# Designing a Minibinder for a Zinc-Ribbon Domain Protein from Pseudomonadaceae

The target, a zinc-ribbon domain-containing protein from Pseudomonadaceae, posed a mixed chemical problem. Its binding site was formed by two helices and the short loop between them, and it set greasy side chains beside charged ones of both signs. A binder had to cover the nonpolar surface while giving the charges suitable partners. Every structure and every verdict on binding described here was computed, and nothing was tested at the bench.

Target sequence: MALIECHECKREISDQAKVCPGCGAKVRGEPKSYAWLWTILILLAGFVWYSTVTTKEQRQDQMAYELCLQDMKKFPGNPIVAGTCTMLRDKYKAKYHREP

Starting binder, a minibinder of 84 residues: SKEMLEAIRDAFYEIGNKLAKKRDKLTEKLTKLIREAEESGEPMSPNERAESENLQDEINDIEIEIFMIKLIIVLVLQLIAHAN

This is the structural model for those sequences.
């Protein structure tokens, strides 16, 4: 069992404690696990990278943006769709220095 | 498997939308807490401060999840474009 230092009172406490018994400050909440999201991201990024090394990328990146614009029509008012399209536009612009 | 990729895309769009709605509710609650404290003219109590910090932490966690979901969707869209 490891000991950590409270950021408020500098008292040593268990790393399992969520509240310091000396000062009542919140030391840490339970860590949220992002491992499943990170695992999905790493696998997809690797697959996309492998695929793009073997094909022409610029036309495919433009098509991905156009697919996202179609999705905006399919799911109007979904902010995730709009945000995804902005990400694709920004990535295309950074990579190719042109609008898609 | 283009249909499979499109189903995955739609599922993550829905998951992200639900998270965005949850974040909006928490942001509204946090904004109300801060506004009520400012209108009262009194400093926040320790309990109010703790609640605002917990709300901010939860909002930050959701924003990280939303960002990762958008990245997943970007990659799925690129895979769909590759299949065409």
């Amino acid at each position: 069992m490891a000991l950590i230092e409270c950021h408020e009172c500098k008292r040593e406490i268990s790393d399992q404690a969520k509240v310091c018994p000396g000062c009542g400050a919140k030391v840490r909440g339970e860590p949220k696990s992002y491992a499943w999201l990170w695992t999905i991201l790493i696998l997809l990024a690797g697959f996309v990278w492998y695929s793009t090394v073997t094909t022409k990328e610029q036309r495919q990146d433009q098509m991905a943006y156009e697919l996202c614009l179609q999705d905006m029509k399919k799911f109007p008012g979904n902010p995730i769709v709009a945000g995804t399209c902005t990400m694709l536009r920004d990535k295309y612009k950074a990579k190719y220095h042109r609008e898609p | 498997s283009k249909e499979m990729l499109e189903a995955i895309r739609d599922a993550f769009y829905e998951i992200g939308n639900k998270l965005a709605k949850k974040r909006d509710k928490l942001t509204e609650k946090l904004t109300k807490l801060i506004r009520e404290a400012e209108e009262s003219g009194e400093p926040m109590s320790p309990n109010e401060r703790a609640e605002s910090e917990n709300l901010q932490d939860e909002i930050n966690d959701i924003e990280i999840e939303i960002f990762m979901i958008k990245l997943i969707i970007v990659l799925v869209l690129q895979l769909i474009a590759h299949a065409n």

On the target, the nonpolar part of the site included M63, L67, I80, V81, M87 and L88, and the charged part included D71, K74 and K91. In the starting model, binder helix 1 handled much of the polar chemistry. Its R9 formed a salt bridge with target D71, its D10 formed another with target K74, and its Y13 hydrogen-bonded to D71 while packing on target F75 and V81. Binder helix 2 supplied a long, mostly nonpolar face, with F67, K70, L71 and V74 all gathered around target M87.

## 1. K70->M

The swap K70->M had a positive predicted effect, and M70 was carried forward into the parent. Position 70 lies on binder helix 2, where the lysine had packed against target G83 and M87. The methionine kept both contacts. A plausible reason for the gain is that an uncharged, flexible side chain suits the nonpolar M87 better than one ending in a positive charge.

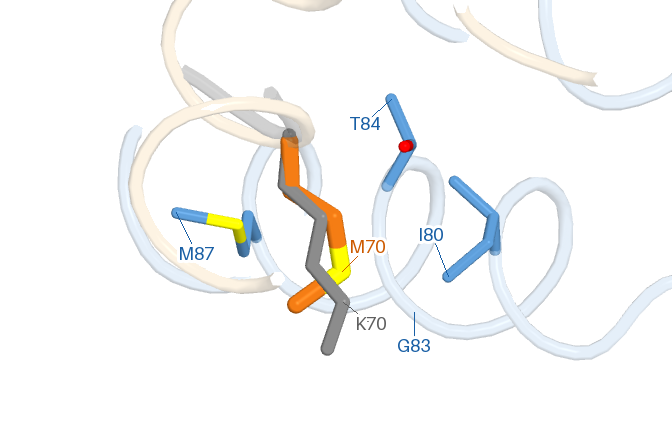
Close-up of K70->M, with the old side chain in gray, the new one in orange and target residues I80, G83, T84 and M87 in blue. In every panel, a dashed line is a polar contact in that particular model; the description keeps to bonds found in a majority of the models.

## 2. R9->E + F67->L

This round paired R9->E on helix 1 with F67->L on helix 2, and the double variant ranked far lower than the parent. In the parent, R9 packed on target D71 and formed a salt bridge with it, while F67 packed on target M87. With both swaps in place, the model no longer gave a trustworthy arrangement of the two proteins. Glutamate would put a negative charge near the negative D71, a likely source of trouble, but the round could not separate that from the loss of the aromatic ring at 67.

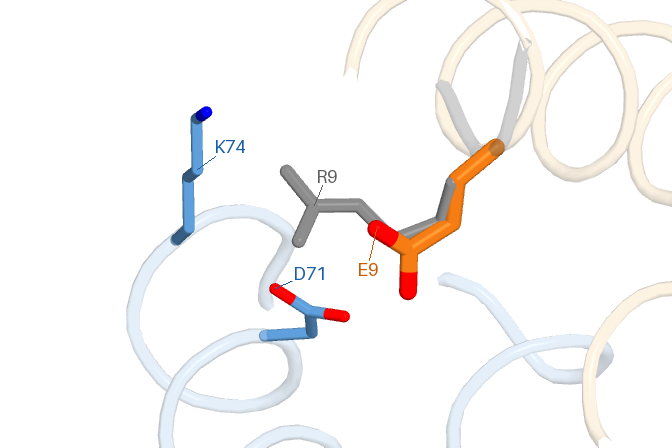
Close-up of R9->E laid onto the earlier design's pose, with target residues D71 and K74.

## 3. I73->F

The swap I73->F came out far behind the parent in the prediction. I73, on helix 2, had packed on target T84. Once phenylalanine replaced it, the predicted complex lost its reliable pose, so there were no new contacts to interpret. Phenylalanine is bulkier than isoleucine, and the space beside T84 may not have accommodated it.

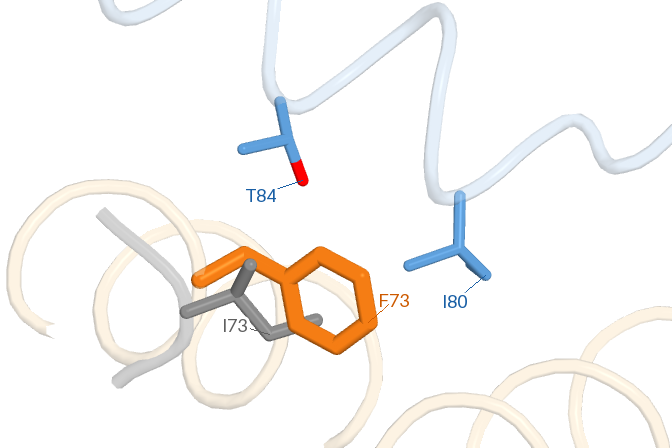
Close-up of I73->F laid onto the earlier design's pose, with target residues I80 and T84.

## 4. G16->M

With G16->M, the predicted effect was strongly negative, and the parent was kept. G16 sits on helix 1, where it made only slight contact with target I80. Methionine brought a long side chain to a position that had none, and confidence in the docked pose was lost. Crowding against the target is a reasonable inference, although no dependable model was available to show it.

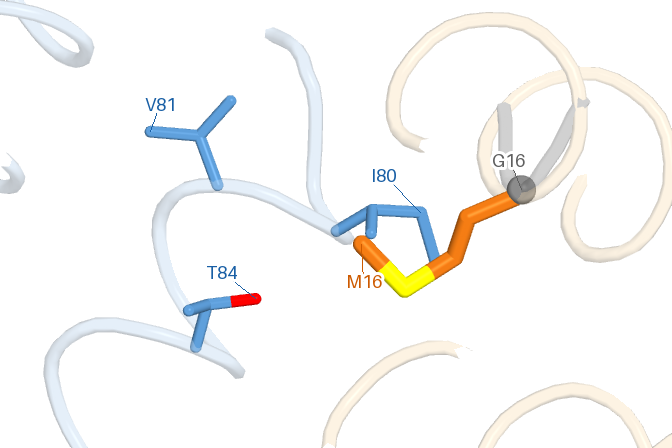
Close-up of G16->M laid onto the earlier design's pose, with target residues I80, V81 and T84.

## 5. R9->W

The single swap R9->W ranked far lower than the parent. It removed the positive charge that had paired with target D71 and put a large aromatic side chain in its place. No credible interface was predicted afterwards. Losing the charge partner for D71 is the simplest explanation, though the added bulk may also have mattered.

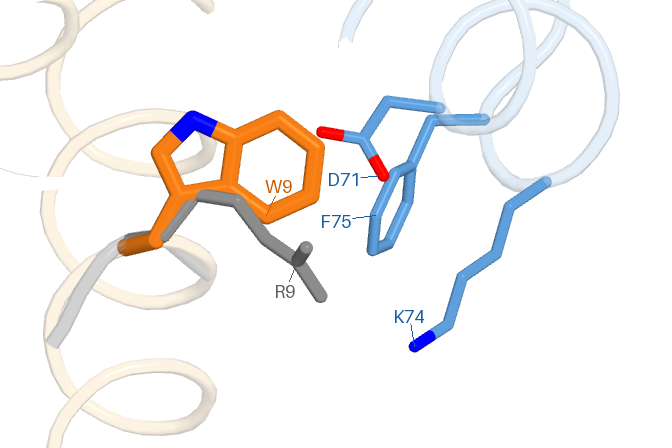
Close-up of R9->W laid onto the earlier design's pose, with target residues D71, K74 and F75.

## 6. G16->A

G16->A also fell far behind the parent in the prediction. Alanine adds just one methyl group to glycine, yet the model again failed to settle on a convincing pose. Since both a long and a very small side chain were strongly disfavored here, the helix may pass too close to target I80 to leave room for any side chain.

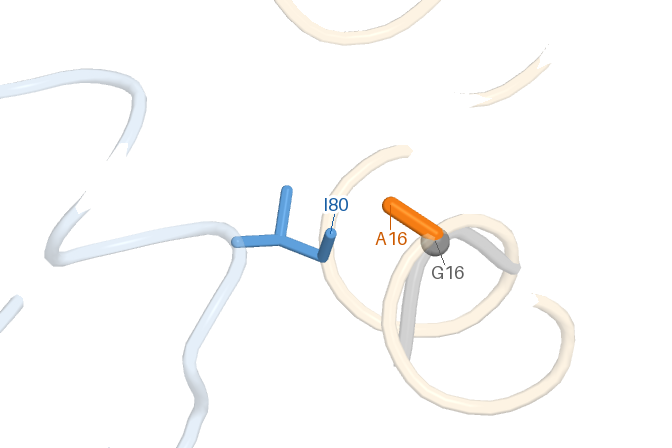
Close-up of G16->A laid onto the earlier design's pose, with target residue I80.

## 7. L71->S

The swap L71->S ranked higher than the parent, so S71 joined M70 in the design carried forward. On helix 2, L71 had packed against target M87, whereas the smaller, polar serine only grazed it. The contacts therefore do not explain the gain, since the swap gave up nonpolar packing. At most, they suggest that leucine's contact with M87 was not essential here.

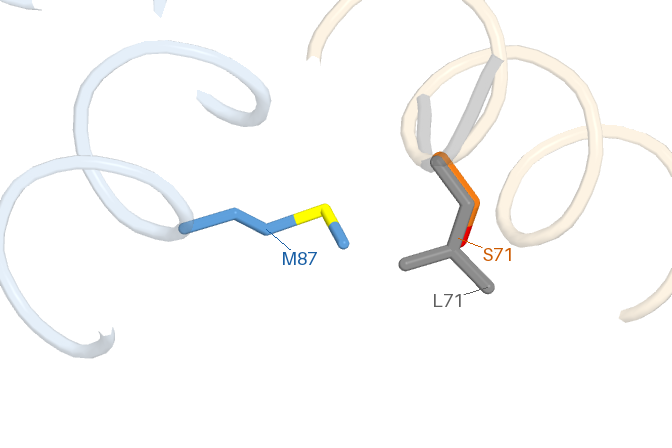
Close-up of L71->S, with target residue M87.

## 8. R9->L

R9->L had a strongly negative predicted effect, and arginine stayed in the parent. Leucine is nonpolar and cannot form the salt bridge that R9 made with target D71. As with the other replacements at this position, no confident complex resulted. Glutamate, tryptophan and leucine share one feature, the absence of a positive charge, which makes that charge the likeliest requirement.

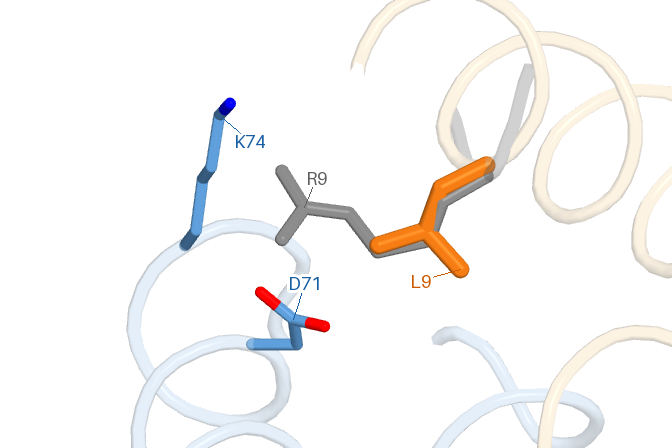
Close-up of R9->L laid onto the earlier design's pose, with target residues D71 and K74.

## 9. I69->L

For I69->L, the prediction was essentially level with the parent, and I69 was retained. This helix 2 residue had only brushed target I80, and the leucine made no lasting contact with the target. Exchanging two nonpolar side chains of similar size at the margin of the interface would be expected to change little.

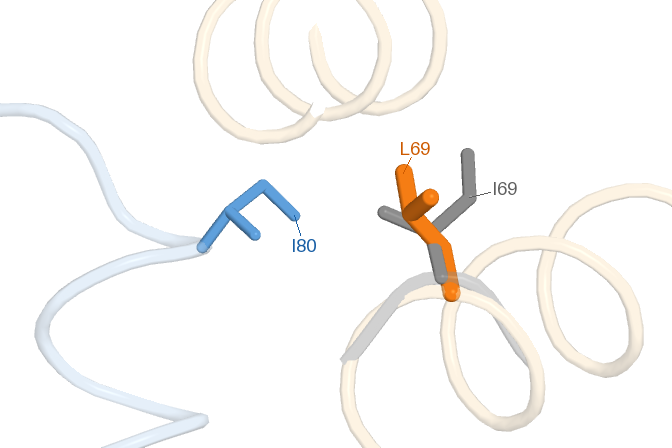
Close-up of I69->L, with target residue I80.

## 10. L75->T + Q78->E

The pair L75->T + Q78->E came out ahead of the parent, and both swaps were carried forward. By this stage, L75 had no stable contact with the target, and T75 gained none. Q78 had lightly touched target A64, L88 and K91, and E78 formed a salt bridge with K91. Opposite charges make that new contact sensible, but the pair was tested together, so the gain cannot be assigned to either swap.

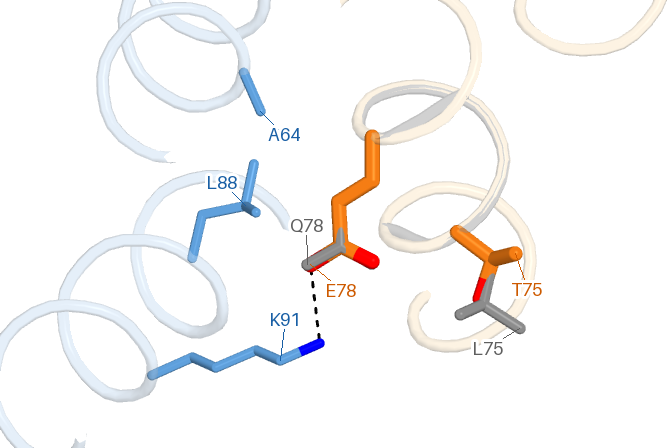
Close-up of L75->T + Q78->E, with target residues A64, L88 and K91.

## 11. L77->F

L77->F was predicted to perform about as well as the parent, so leucine was kept. On helix 2, L77 had packed on target C68, and F77 reached further, to L67, C68, D71, T84 and L88. Elsewhere, binder N17 gained a hydrogen bond to target N78, and M70 gained packing on target I80. Against this, R9 lost its packing on D71, and both D10 and Y13 lost theirs on F75. The gains and losses may have offset each other.

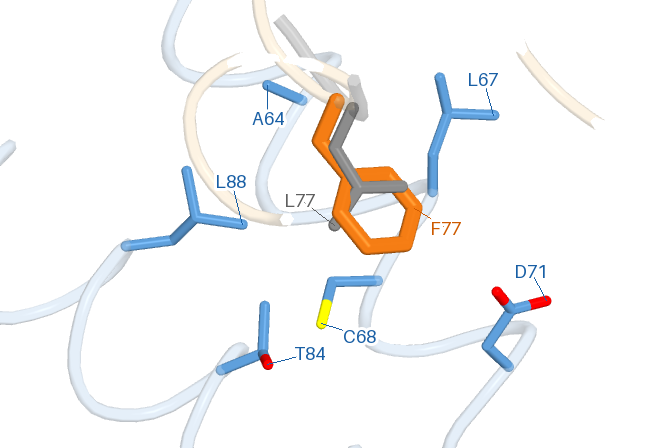
Close-up of L77->F, with target residues A64, L67, C68, D71, T84 and L88.

## 12. V74->M + A81->F

The combination V74->M + A81->F ranked far lower than the parent. Both positions are on helix 2. M74 kept the packing on target M87 and L88 that V74 had made. F81 packed on target Q60 and M63, giving up the alanine's contact with A64, and binder N84 lost its packing on M63. Several binder residues gained contacts with target Y34 and W36, away from the main site. The bulk of F81 may have disturbed this end of the interface, but the round did not isolate it.

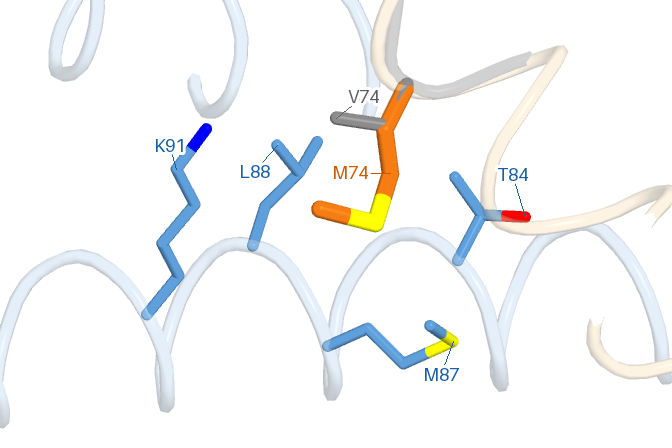
Close-up of V74->M, with the old binder laid onto the new pose and target residues T84, M87, L88 and K91.

## 13. S71->I

The swap S71->I had a negative predicted effect, and the parent kept its serine. Isoleucine made only slight contact with target L41 and M87, little more than S71 had made with M87 alone. A nonpolar side chain that finds so little to pack against may gain nothing from being there, which is consistent with the earlier result for leucine.

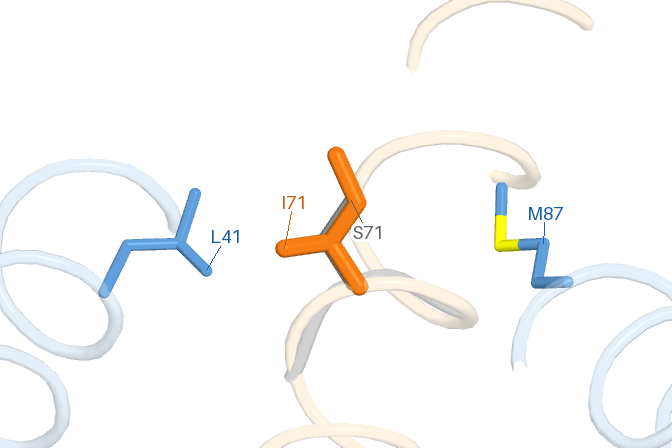
Close-up of S71->I, with the old binder laid onto the new pose and target residues L41 and M87.

## 14. A81->Y

A81->Y ranked far lower than the parent. A81 had packed snugly on target M63 and A64, and with tyrosine in its place the model offered no pose worth trusting. This single swap shows that a large aromatic side chain at 81 was strongly disfavored on its own, most plausibly because of its size.

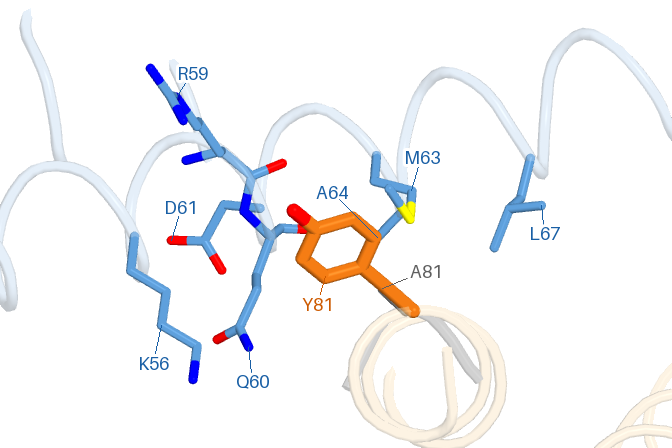
Close-up of A81->Y laid onto the earlier design's pose, with target residues K56, R59, Q60, D61, M63, A64 and L67.

## 15. E78->K

With E78->K, the prediction stayed about level with the parent, and glutamate was retained. The swap reversed the charge and removed the salt bridge with target K91. K78 made only light contact with target D61, A64 and L88. The modelled salt bridge was therefore not decisive, perhaps because the position lies at the edge of the interface.

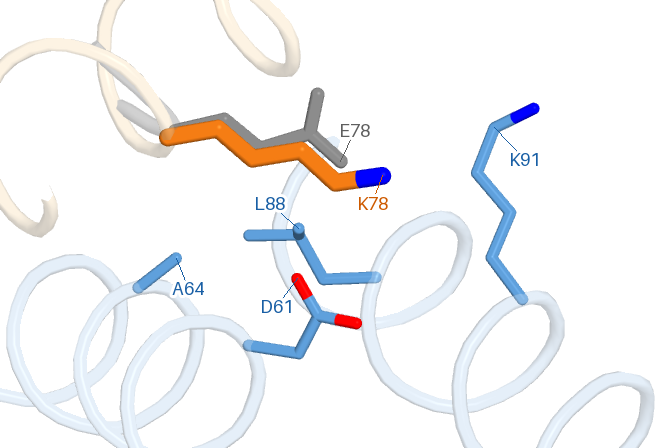
Close-up of E78->K, with target residues D61, A64, L88 and K91.

## 16. F67->Y

F67->Y left the prediction much as it was, and the parent remained unchanged. Tyrosine kept the aromatic ring and its packing on target M87 while adding a hydroxyl group. That addition brought no new contact, which fits the lack of any clear effect.

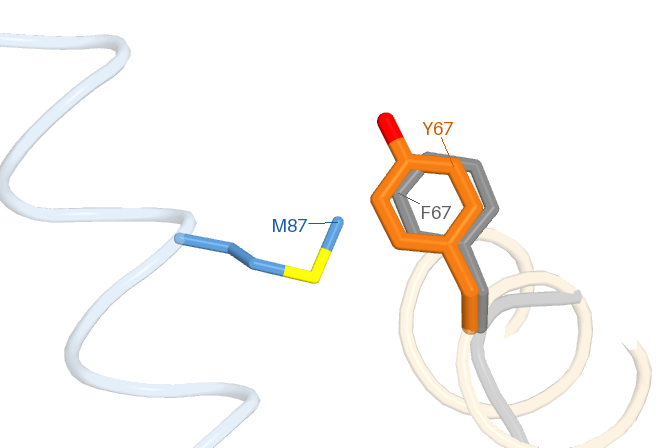
Close-up of F67->Y, with target residue M87.

## The final design

The best design overall was the parent that emerged from round 10, carrying K70->M, L71->S, L75->T and Q78->E. It ranked far higher than the starting binder, and its interface was predicted with confidence.

Final binder sequence: SKEMLEAIRDAFYEIGNKLAKKRDKLTEKLTKLIREAEESGEPMSPNERAESENLQDEINDIEIEIFMIMSIIVTVLELIAHAN

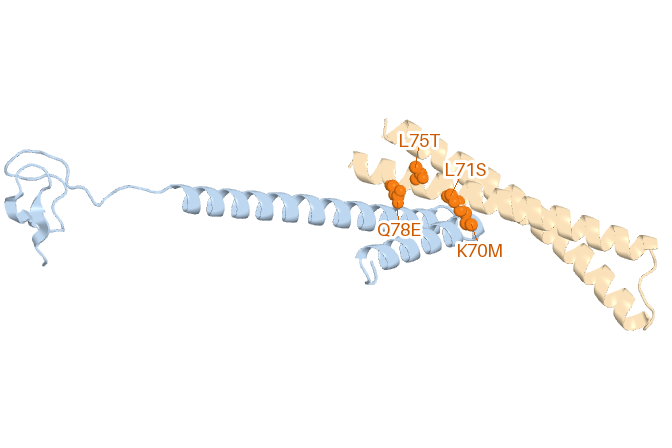
The whole final complex, with the target in pale blue, the binder in pale orange and the side chains that differ from the start as orange spheres.

## What this target wants from a binder

The predictions favored a positive charge at binder position 9, facing target D71. Every uncharged or negative replacement ranked far lower, although the glutamate was tested only alongside F67->L. Nearby, D10 and Y13 were never varied, but their modelled contacts with K74, D71 and F75 give good reason to keep them.

Position 16 favored glycine, and position 81 favored a small residue such as alanine. Added side chains at 16 and large aromatics at 81 were best avoided. Position 73 favored isoleucine over the bulkier phenylalanine.

Around target M87, methionine was preferred to lysine at 70, and either phenylalanine or tyrosine served at 67. At 71, serine outranked both leucine and isoleucine, a reminder that more nonpolar contact is not always better. Position 77 tolerated leucine or phenylalanine.

Positions 69 and 78 appeared forgiving. A salt bridge from 78 to target K91 was compatible with a good prediction but not required for one, and the separate contribution of threonine at 75 remains unknown.